# Fitting an antibody to the Ras-associating domain of Ras and Rab interactor 2

A helical glutamine sits at the centre of this binding site, where loops from both antibody chains meet amid acidic side chains. It belongs to the Ras-associating domain of human Ras and Rab interactor 2.

Target sequence: FQNYLRVAFQEVNSGCTGKTLLVRPYITTEDVCQICAEKFKVGDPEEYSLFLFVDETWQQLAEDTYPQKIKAELHSRPQPHIFHFVYKRIKN

Starting antibody Fv: VH: QVQLVQSGAEVKKPGSSVKVSCKASGYTFRSYLIHWVRQAPGQGLEWIGVIHPGEGIAAYNQKFKGRATITADKSTSTAYMELSSLRSEDTAVYYCARFAPLFRAKPDDVAVWGQGTLVTVSS VL: QIQLTQSPSSLSASVGDRVTITCSASSSVSYVYWYQQKPGKAPKAWIYKTSNLASGVPSRFSGSGSGTDYTLTISSLQPEDFATYYCQQKYEQMLTFGGGTKVEIK

Predicted starting complex, target first:
Amino acid sequence: FQNYLRVAFQEVNSGCTGKTLLVRPYITTEDVCQICAEKFKVGDPEEYSLFLFVDETWQQLAEDTYPQKIKAELHSRPQPHIFHFVYKRIKN
Amino acid sequence: QVQLVQSGAEVKKPGSSVKVSCKASGYTFRSYLIHWVRQAPGQGLEWIGVIHPGEGIAAYNQKFKGRATITADKSTSTAYMELSSLRSEDTAVYYCARFAPLFRAKPDDVAVWGQGTLVTVSS
Amino acid sequence: QIQLTQSPSSLSASVGDRVTITCSASSSVSYVYWYQQKPGKAPKAWIYKTSNLASGVPSRFSGSGSGTDYTLTISSLQPEDFATYYCQQKYEQMLTFGGGTKVEIK
Repeated sequence: FQNYLRVAFQEVNSGCTGKTLLVRPYITTEDVCQICAEKFKVGDPEEYSLFLFVDETWQQLAEDTYPQKIKAELHSRPQPHIFHFVYKRIKN
Repeated sequence: QVQLVQSGAEVKKPGSSVKVSCKASGYTFRSYLIHWVRQAPGQGLEWIGVIHPGEGIAAYNQKFKGRATITADKSTSTAYMELSSLRSEDTAVYYCARFAPLFRAKPDDVAVWGQGTLVTVSS
Repeated sequence: QIQLTQSPSSLSASVGDRVTITCSASSSVSYVYWYQQKPGKAPKAWIYKTSNLASGVPSRFSGSGSGTDYTLTISSLQPEDFATYYCQQKYEQMLTFGGGTKVEIK
């Protein structure tokens, strides 16, 4: 099982910091958001979500999705794909 | 209304196994995690494990590793917890529960517990 | 793994008393959840996300806290409030419960 997930933190500006998270294979998007809120020290975690950036588009991931499964599916494609998991604010 | 209905009480001998069922209704079964928690007589609450019914992925408290098996049947909206190699200290009420999402809980997403299943392991 | 320590483990109080129950985590947690359990019954959701009352919970109950220290307060204890109260946290879908606080009639 993969026990890591690379997540970028995007705040206000274009600046991003990235962290590789040690995660359990069964983690959900909710779990990743919880870890990110702690690691990036956000005070208002309900205003953030995990997003997937792939094929030049953004997709907010629902709390009951599995980032490790999504990563595995993207890696299994016949063509290389550049993708990022990004913890950022949900536009209100 | 969200409801979790569990199978009836069981009396078991040491060394045997028990399988408790938890039938869900009133919500989309495959979209919420189901946890199992037990409570020995006069004691507190102890987490056993969890399953995501949509993915079939389960995780366990290390204490129960190798003895507990949690499964789900989406076609019947039913979760199961099987505990093997029973001992007298496994005598407890076993609960299934659905808990609220952490960040974006709706008013109807508060925790719902099954009624409990008493499992008695007689020595 | 995060441990929750509830205090006190039991208390005796009179109707009308102000009661405070504490729940201390071994490391910082996002939220604490509270459950009420009466003898022979399943626990019931009482307070979610630290401070939000579940449906039907009287306004004399309140929850507060952050980081490692959380409280449940009953401003004026009523006869129906005699029960055991548990705190709980969730991290990576793993649950931890406090040891419980039994509230009894004095």

All structures and outcomes here are computed, not measured. Each variant is compared with the template, the best design so far. Antibody residues carry a VH or VL label and are numbered sequentially along each chain; unlabelled residues belong to the target.

## VH Glu55→Phe

So here's the deal with the VH Glu55→Phe variant: it is predicted to bind far worse. In the template, this CDR-H2 glutamate lies against Tyr66 and forms a salt bridge with Lys69. Phenylalanine cannot pair with that charge, a likely cause of the loss, though the variant's pose is too uncertain to confirm it. The template stays.

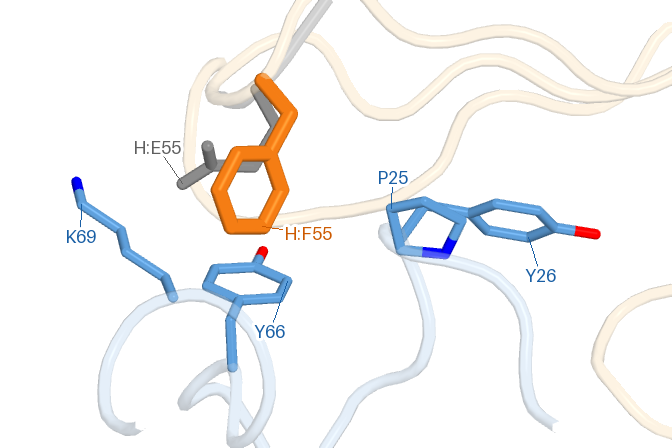
VH Glu55→Phe near Tyr26, Tyr66 and Lys69, with the old binder laid onto the new pose, the old side chain gray, the new one orange and target residues blue. Here and below, any dashes link polar atoms that lie close in one sampled model; the text follows the consensus of the predictions, so the two can differ.

## VL Gln93→Ser + VL Met94→Leu

With VL Gln93→Ser + VL Met94→Leu in place, predicted binding falls. In the template's CDR-L3, the glutamine hydrogen-bonds to Thr28, Glu30 and Asp31, while the methionine rests on Arg24. The variant cannot be placed reliably, and this result alone does not separate the two changes. The pair is set aside.

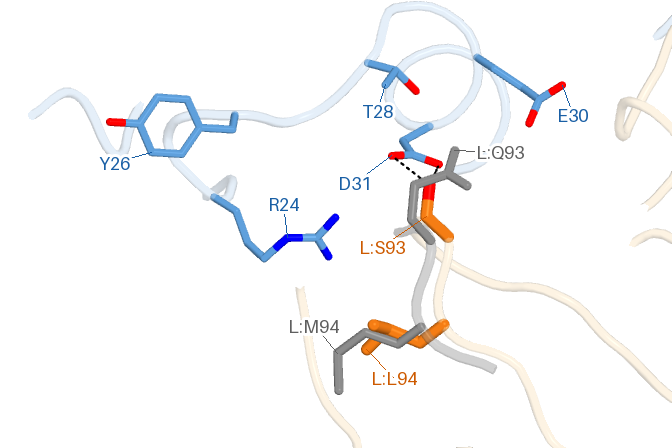
VL Gln93→Ser + VL Met94→Leu beside Arg24, Thr28, Glu30 and Asp31.

## VH His52→Tyr + VL Lys49→His + VL Glu92→His

Following these three changes, computed affinity decreases sharply relative to the template. VH His52 hydrogen-bonds to Tyr66, while VL Lys49 and VL Glu92 form salt bridges with Glu46 and Arg24, respectively. Mostly neutral histidines would replace those charges poorly, and tyrosine may crowd Tyr66. Without a dependable pose, these remain guesses. None of the changes is kept.

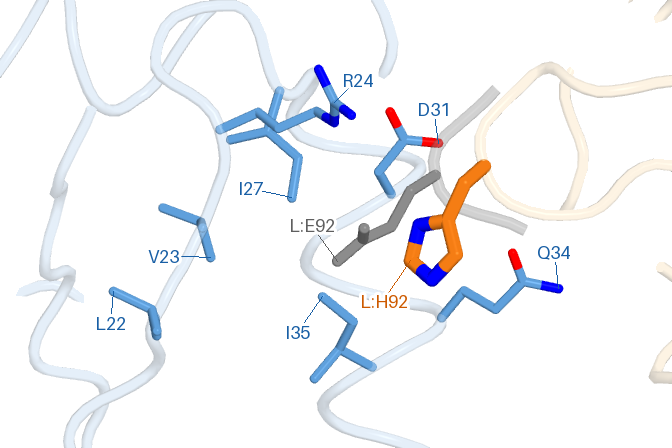
VL Glu92→His among Arg24, Ile27, Asp31 and Ile35.

## VH Ile57→His + VH Phe103→Lys

The VH Ile57→His + VH Phe103→Lys variant is expected to bind much worse. The isoleucine sits against Tyr26 and Tyr66, and the CDR-H3 phenylalanine covers Cys33, Gln34, Pro45 and Glu46. The new arrangement is uncertain, but polar replacements plausibly give up hydrophobic packing at one or both patches. The template is unchanged.

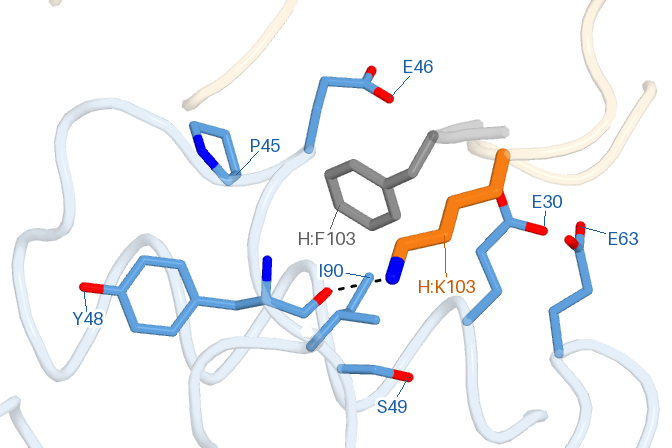
VH Phe103→Lys near Glu30, Pro45, Glu46 and Glu63.

## VL Gln93→Ser

With VL Gln93→Ser alone in place, predicted binding rises substantially. Serine gives up glutamine's hydrogen bonds to Thr28 and Glu30 but holds Asp31 through both backbone and side chain. Elsewhere, VH His52 gains a hydrogen bond to Asp64 and VH Phe103 reaches Glu30, while some packing on Tyr26 and Glu63 disappears.

The shorter side chain may let the whole antibody settle more comfortably. This variant becomes the template. It also points to VL Met94→Leu as the costly half of the earlier pair.

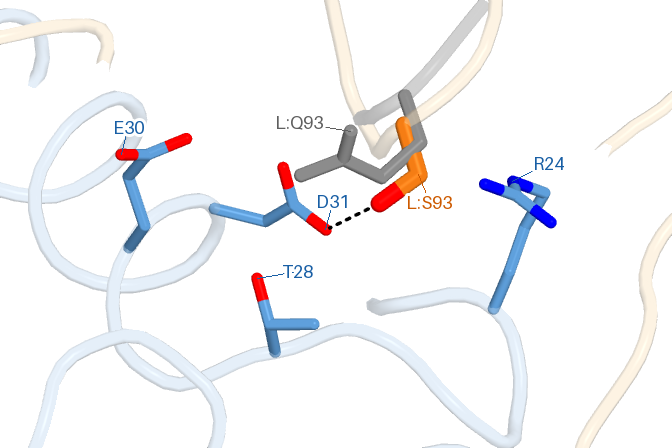
VL Gln93→Ser beside Arg24, Thr28, Glu30 and Asp31.

## VL Glu92→Asn

Modelled affinity after VL Glu92→Asn decreases steeply against the new template. There, the glutamate meets Arg24 with a salt bridge, a backbone hydrogen bond and packing. Asparagine is shorter and uncharged, so lost reach or lost charge could be responsible; no trustworthy pose is available to decide. The glutamate stays.

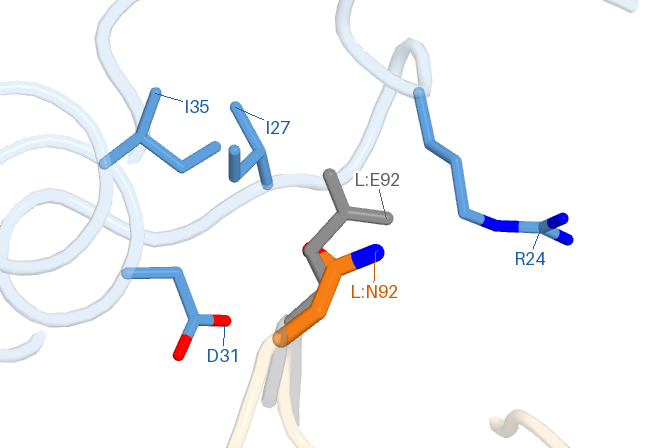
VL Glu92→Asn with Arg24, Ile27, Asp31 and Ile35.

## VH His52→Asn + VH Ala58→Thr + VL Ser30→Thr

Here's the deal with this triple variant: it is predicted to bind better. VH Asn52 keeps histidine's hydrogen bond to the Asp64 backbone, lets go of that residue's side chain and adds a hydrogen bond to Tyr66. VL Thr30 bonds to Gln34 just as serine does, and VH position 58 makes no lasting target contact in either form.

A compact amide may suit the Tyr66 loop, but the credit cannot be divided. All three changes enter the template.

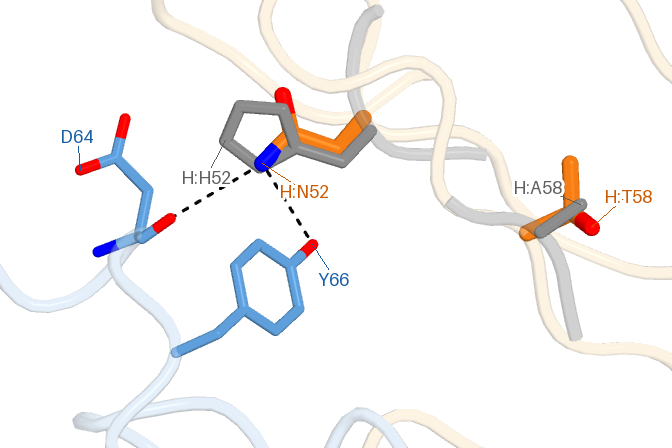
VH His52→Asn + VH Ala58→Thr with Asp64 and Tyr66.

## VH Leu33→Gln + VH Pro101→Lys

With VH Leu33→Gln + VH Pro101→Lys in place, computed binding rises. The CDR-H1 leucine has no consistent target contact, and its replacement only grazes Thr28 and Tyr66. The lysine, like the proline, just brushes Glu30 and Glu63. Elsewhere, VH Glu55 gains packing against Lys69, and VL Tyr91 against Ile35.

Positive charge near those glutamates could help, as could a shift in loop shape, but the direct contacts explain little. Both changes are carried forward.

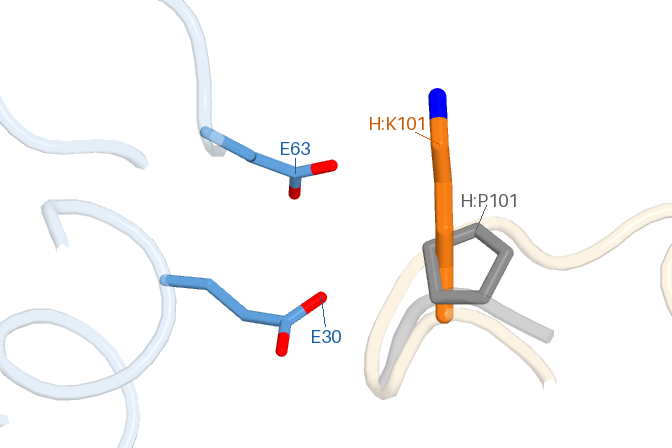
VH Pro101→Lys with Glu30 and Glu63.

## VL Ser93→Trp

Predicted affinity following VL Ser93→Trp decreases greatly. Tryptophan spreads over Thr28 and Tyr66 and still hydrogen-bonds to Asp31, but serine's backbone bond is gone. CDR-H2 also loses packing against Tyr26, Tyr66 and Lys69, which suggests that the bulky ring nudges that loop aside. Serine remains in the template.

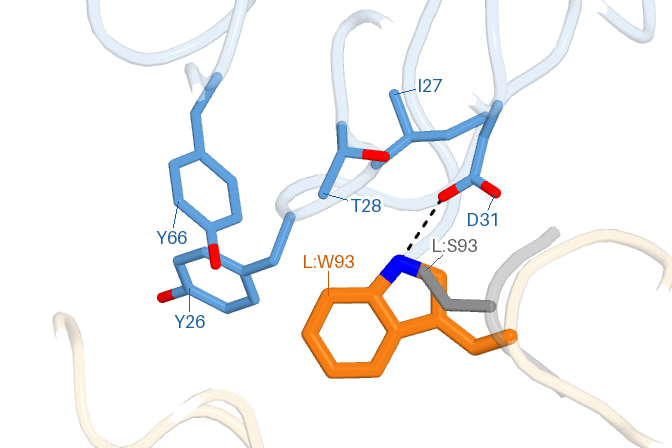
VL Ser93→Trp among Tyr26, Thr28, Asp31 and Tyr66.

## VH Arg104→Thr + VL Lys90→Arg + VL Ser93→Gln

This variant is modelled as binding far worse. VH Arg104 hydrogen-bonds to the backbones of Glu46 and Tyr48, pairs with Glu63 and leans on Ile90, whereas threonine reaches only Glu63. VL Arg90 reproduces lysine's contacts with Glu30 and Gln34. VL Gln93 gains a hydrogen bond to the Tyr26 backbone but lacks serine's backbone bond to Asp31.

Losing the long CDR-H3 arginine probably hurts, but so may restoring a glutamine that ranks well below serine. The template stands.

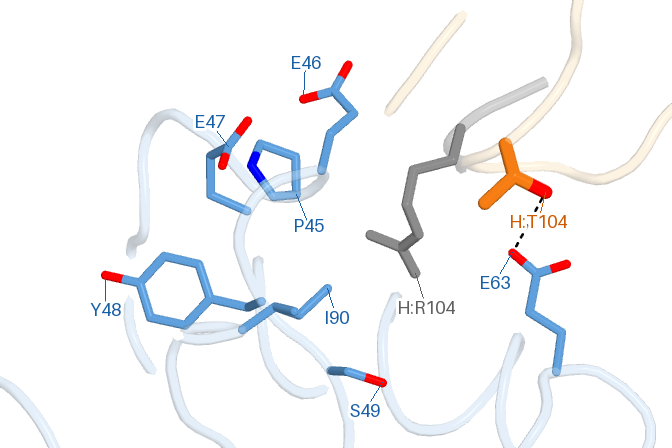
VH Arg104→Thr near Glu46, Tyr48, Glu63 and Ile90.

## VH Leu102→Arg + VL Lys90→Arg + VL Glu92→Gln

With these three changes in place, predicted binding falls sharply. VH Arg102 keeps leucine's contacts with Glu30 and Gln34, adding hydrogen bonds and salt bridges to Glu30 and Asp31 or its neighbours. VL Arg90 still pairs with Glu30. VL Gln92 lies against Ile27 and Ile35, as does the glutamate, which in this template no longer pairs with Arg24.

However, VL Thr30 loses its bond to Gln34, and VL Tyr91 slips off Ile35. Two arginines may crowd this helix, though the contacts hardly account for so large a drop. Nothing is carried forward.

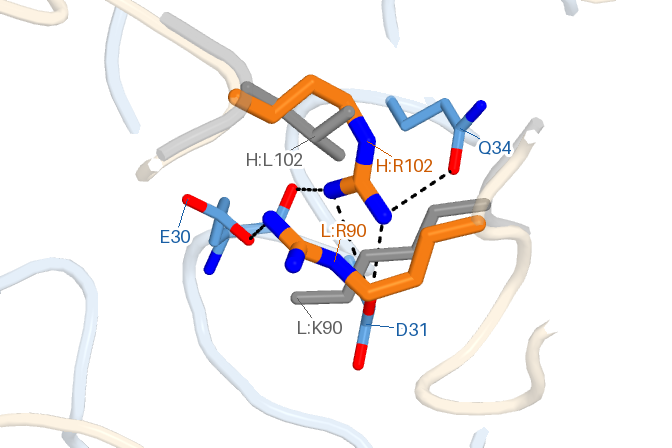
VH Leu102→Arg + VL Lys90→Arg beside Glu30, Asp31 and Gln34.

## VH Asn52→Val

Relative to the template, expected affinity decreases after VH Asn52→Val. Valine still touches Tyr66, but its side chain cannot hydrogen-bond. Packing on Tyr26, Ile35 and Lys69 also thins, although VH Lys101 gains a salt bridge to Glu63. Since the two side chains are similar in size, polarity seems to matter here. Asparagine stays.

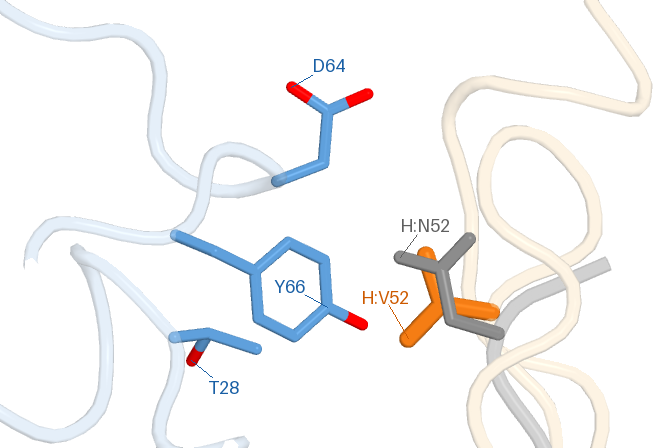
VH Asn52→Val with Thr28, Asp64 and Tyr66.

## VH Leu102→Asn + VL Met94→Ile

The deal with VH Leu102→Asn + VL Met94→Ile is that it is predicted to bind worse. Asparagine retains leucine's contacts with Glu30 but trades packing on Gln34 for a hydrogen bond. Isoleucine scarcely reaches Tyr26, where the methionine now rests. Either loss of packing could explain the result, and neither change is kept.

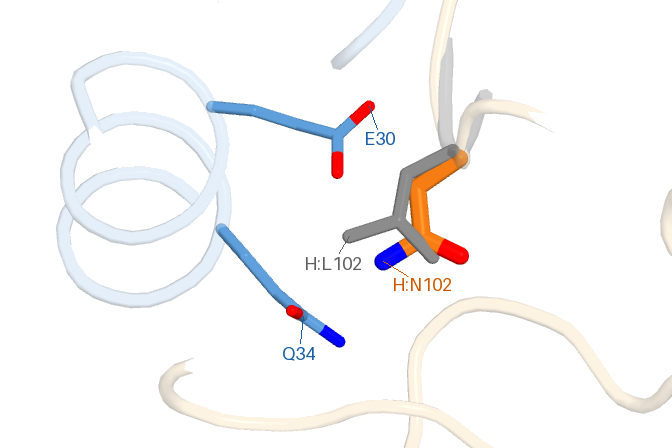
VH Leu102→Asn beside Glu30 and Gln34.

## VH Lys101→Arg + VH Phe103→Tyr + VH Asp108→Glu

With these three CDR-H3 changes in place, computed binding stays about level. Arginine turns lysine's glancing contact with Glu63 into a salt bridge. Tyrosine covers the same patch as phenylalanine, apart from Glu30, and neither acid at VH position 108 engages the target steadily. These conservative changes may each be neutral, or their effects may cancel. The template is retained.

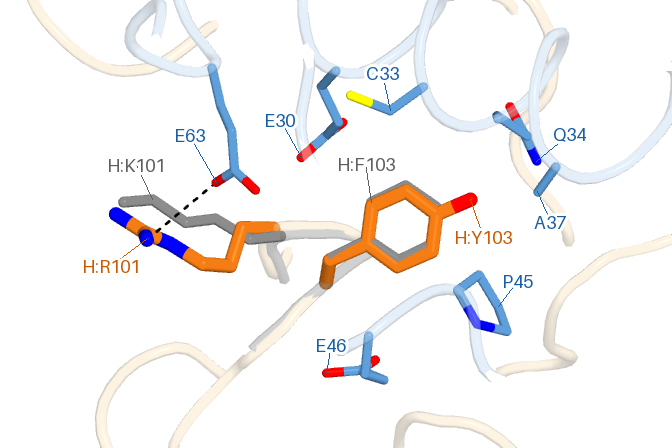
VH Phe103→Tyr + VH Lys101→Arg with Glu30, Cys33, Gln34, Pro45, Glu46 and Glu63.

## The top-ranked design

The best design combines VH Leu33→Gln + VH His52→Asn + VH Ala58→Thr + VH Pro101→Lys + VL Ser30→Thr + VL Gln93→Ser. It is predicted to bind far better than the start, with a confidently modelled interface.

Final sequence: VH: QVQLVQSGAEVKKPGSSVKVSCKASGYTFRSYQIHWVRQAPGQGLEWIGVINPGEGITAYNQKFKGRATITADKSTSTAYMELSSLRSEDTAVYYCARFAKLFRAKPDDVAVWGQGTLVTVSS VL: QIQLTQSPSSLSASVGDRVTITCSASSSVTYVYWYQQKPGKAPKAWIYKTSNLASGVPSRFSGSGSGTDYTLTISSLQPEDFATYYCQQKYESMLTFGGGTKVEIK

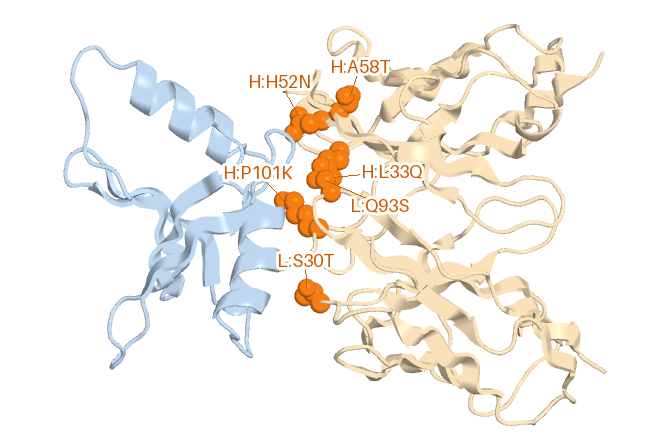
The final complex, with the target pale blue, the binder pale orange and side chains that differ from the start as orange spheres.

## What this target wants

Around the Gln34 helix, the predictions favor hydrophobic packing bordered by polar contacts. Leucine at VH 102 and an aromatic ring at VH 103 supply the packing, while VL Thr30, VL Tyr91 and a small serine at VL 93 hydrogen-bond to Gln34, Glu38 and Asp31, respectively. Near Tyr66 and Tyr26, they favor a compact polar residue at VH 52, with isoleucine at VH 57 and methionine at VL 94.

The favored design also matches charges: VH Glu55 with Lys69, VH Arg104 with Glu63, VL Lys49 with Glu46 and VL Lys90 with Glu30, though only the first is tested alone. Glutamate is preferred at VL 92, even as its partners shift.

The predictions argue against bulk at VL 93, valine at VH 52, leucine at VL 94, and neutral replacements for the glutamates at VH 55 and VL 92. Less directly, they discourage trading CDR-H3's hydrophobic side chains for polar ones, even when new hydrogen bonds or salt bridges appear.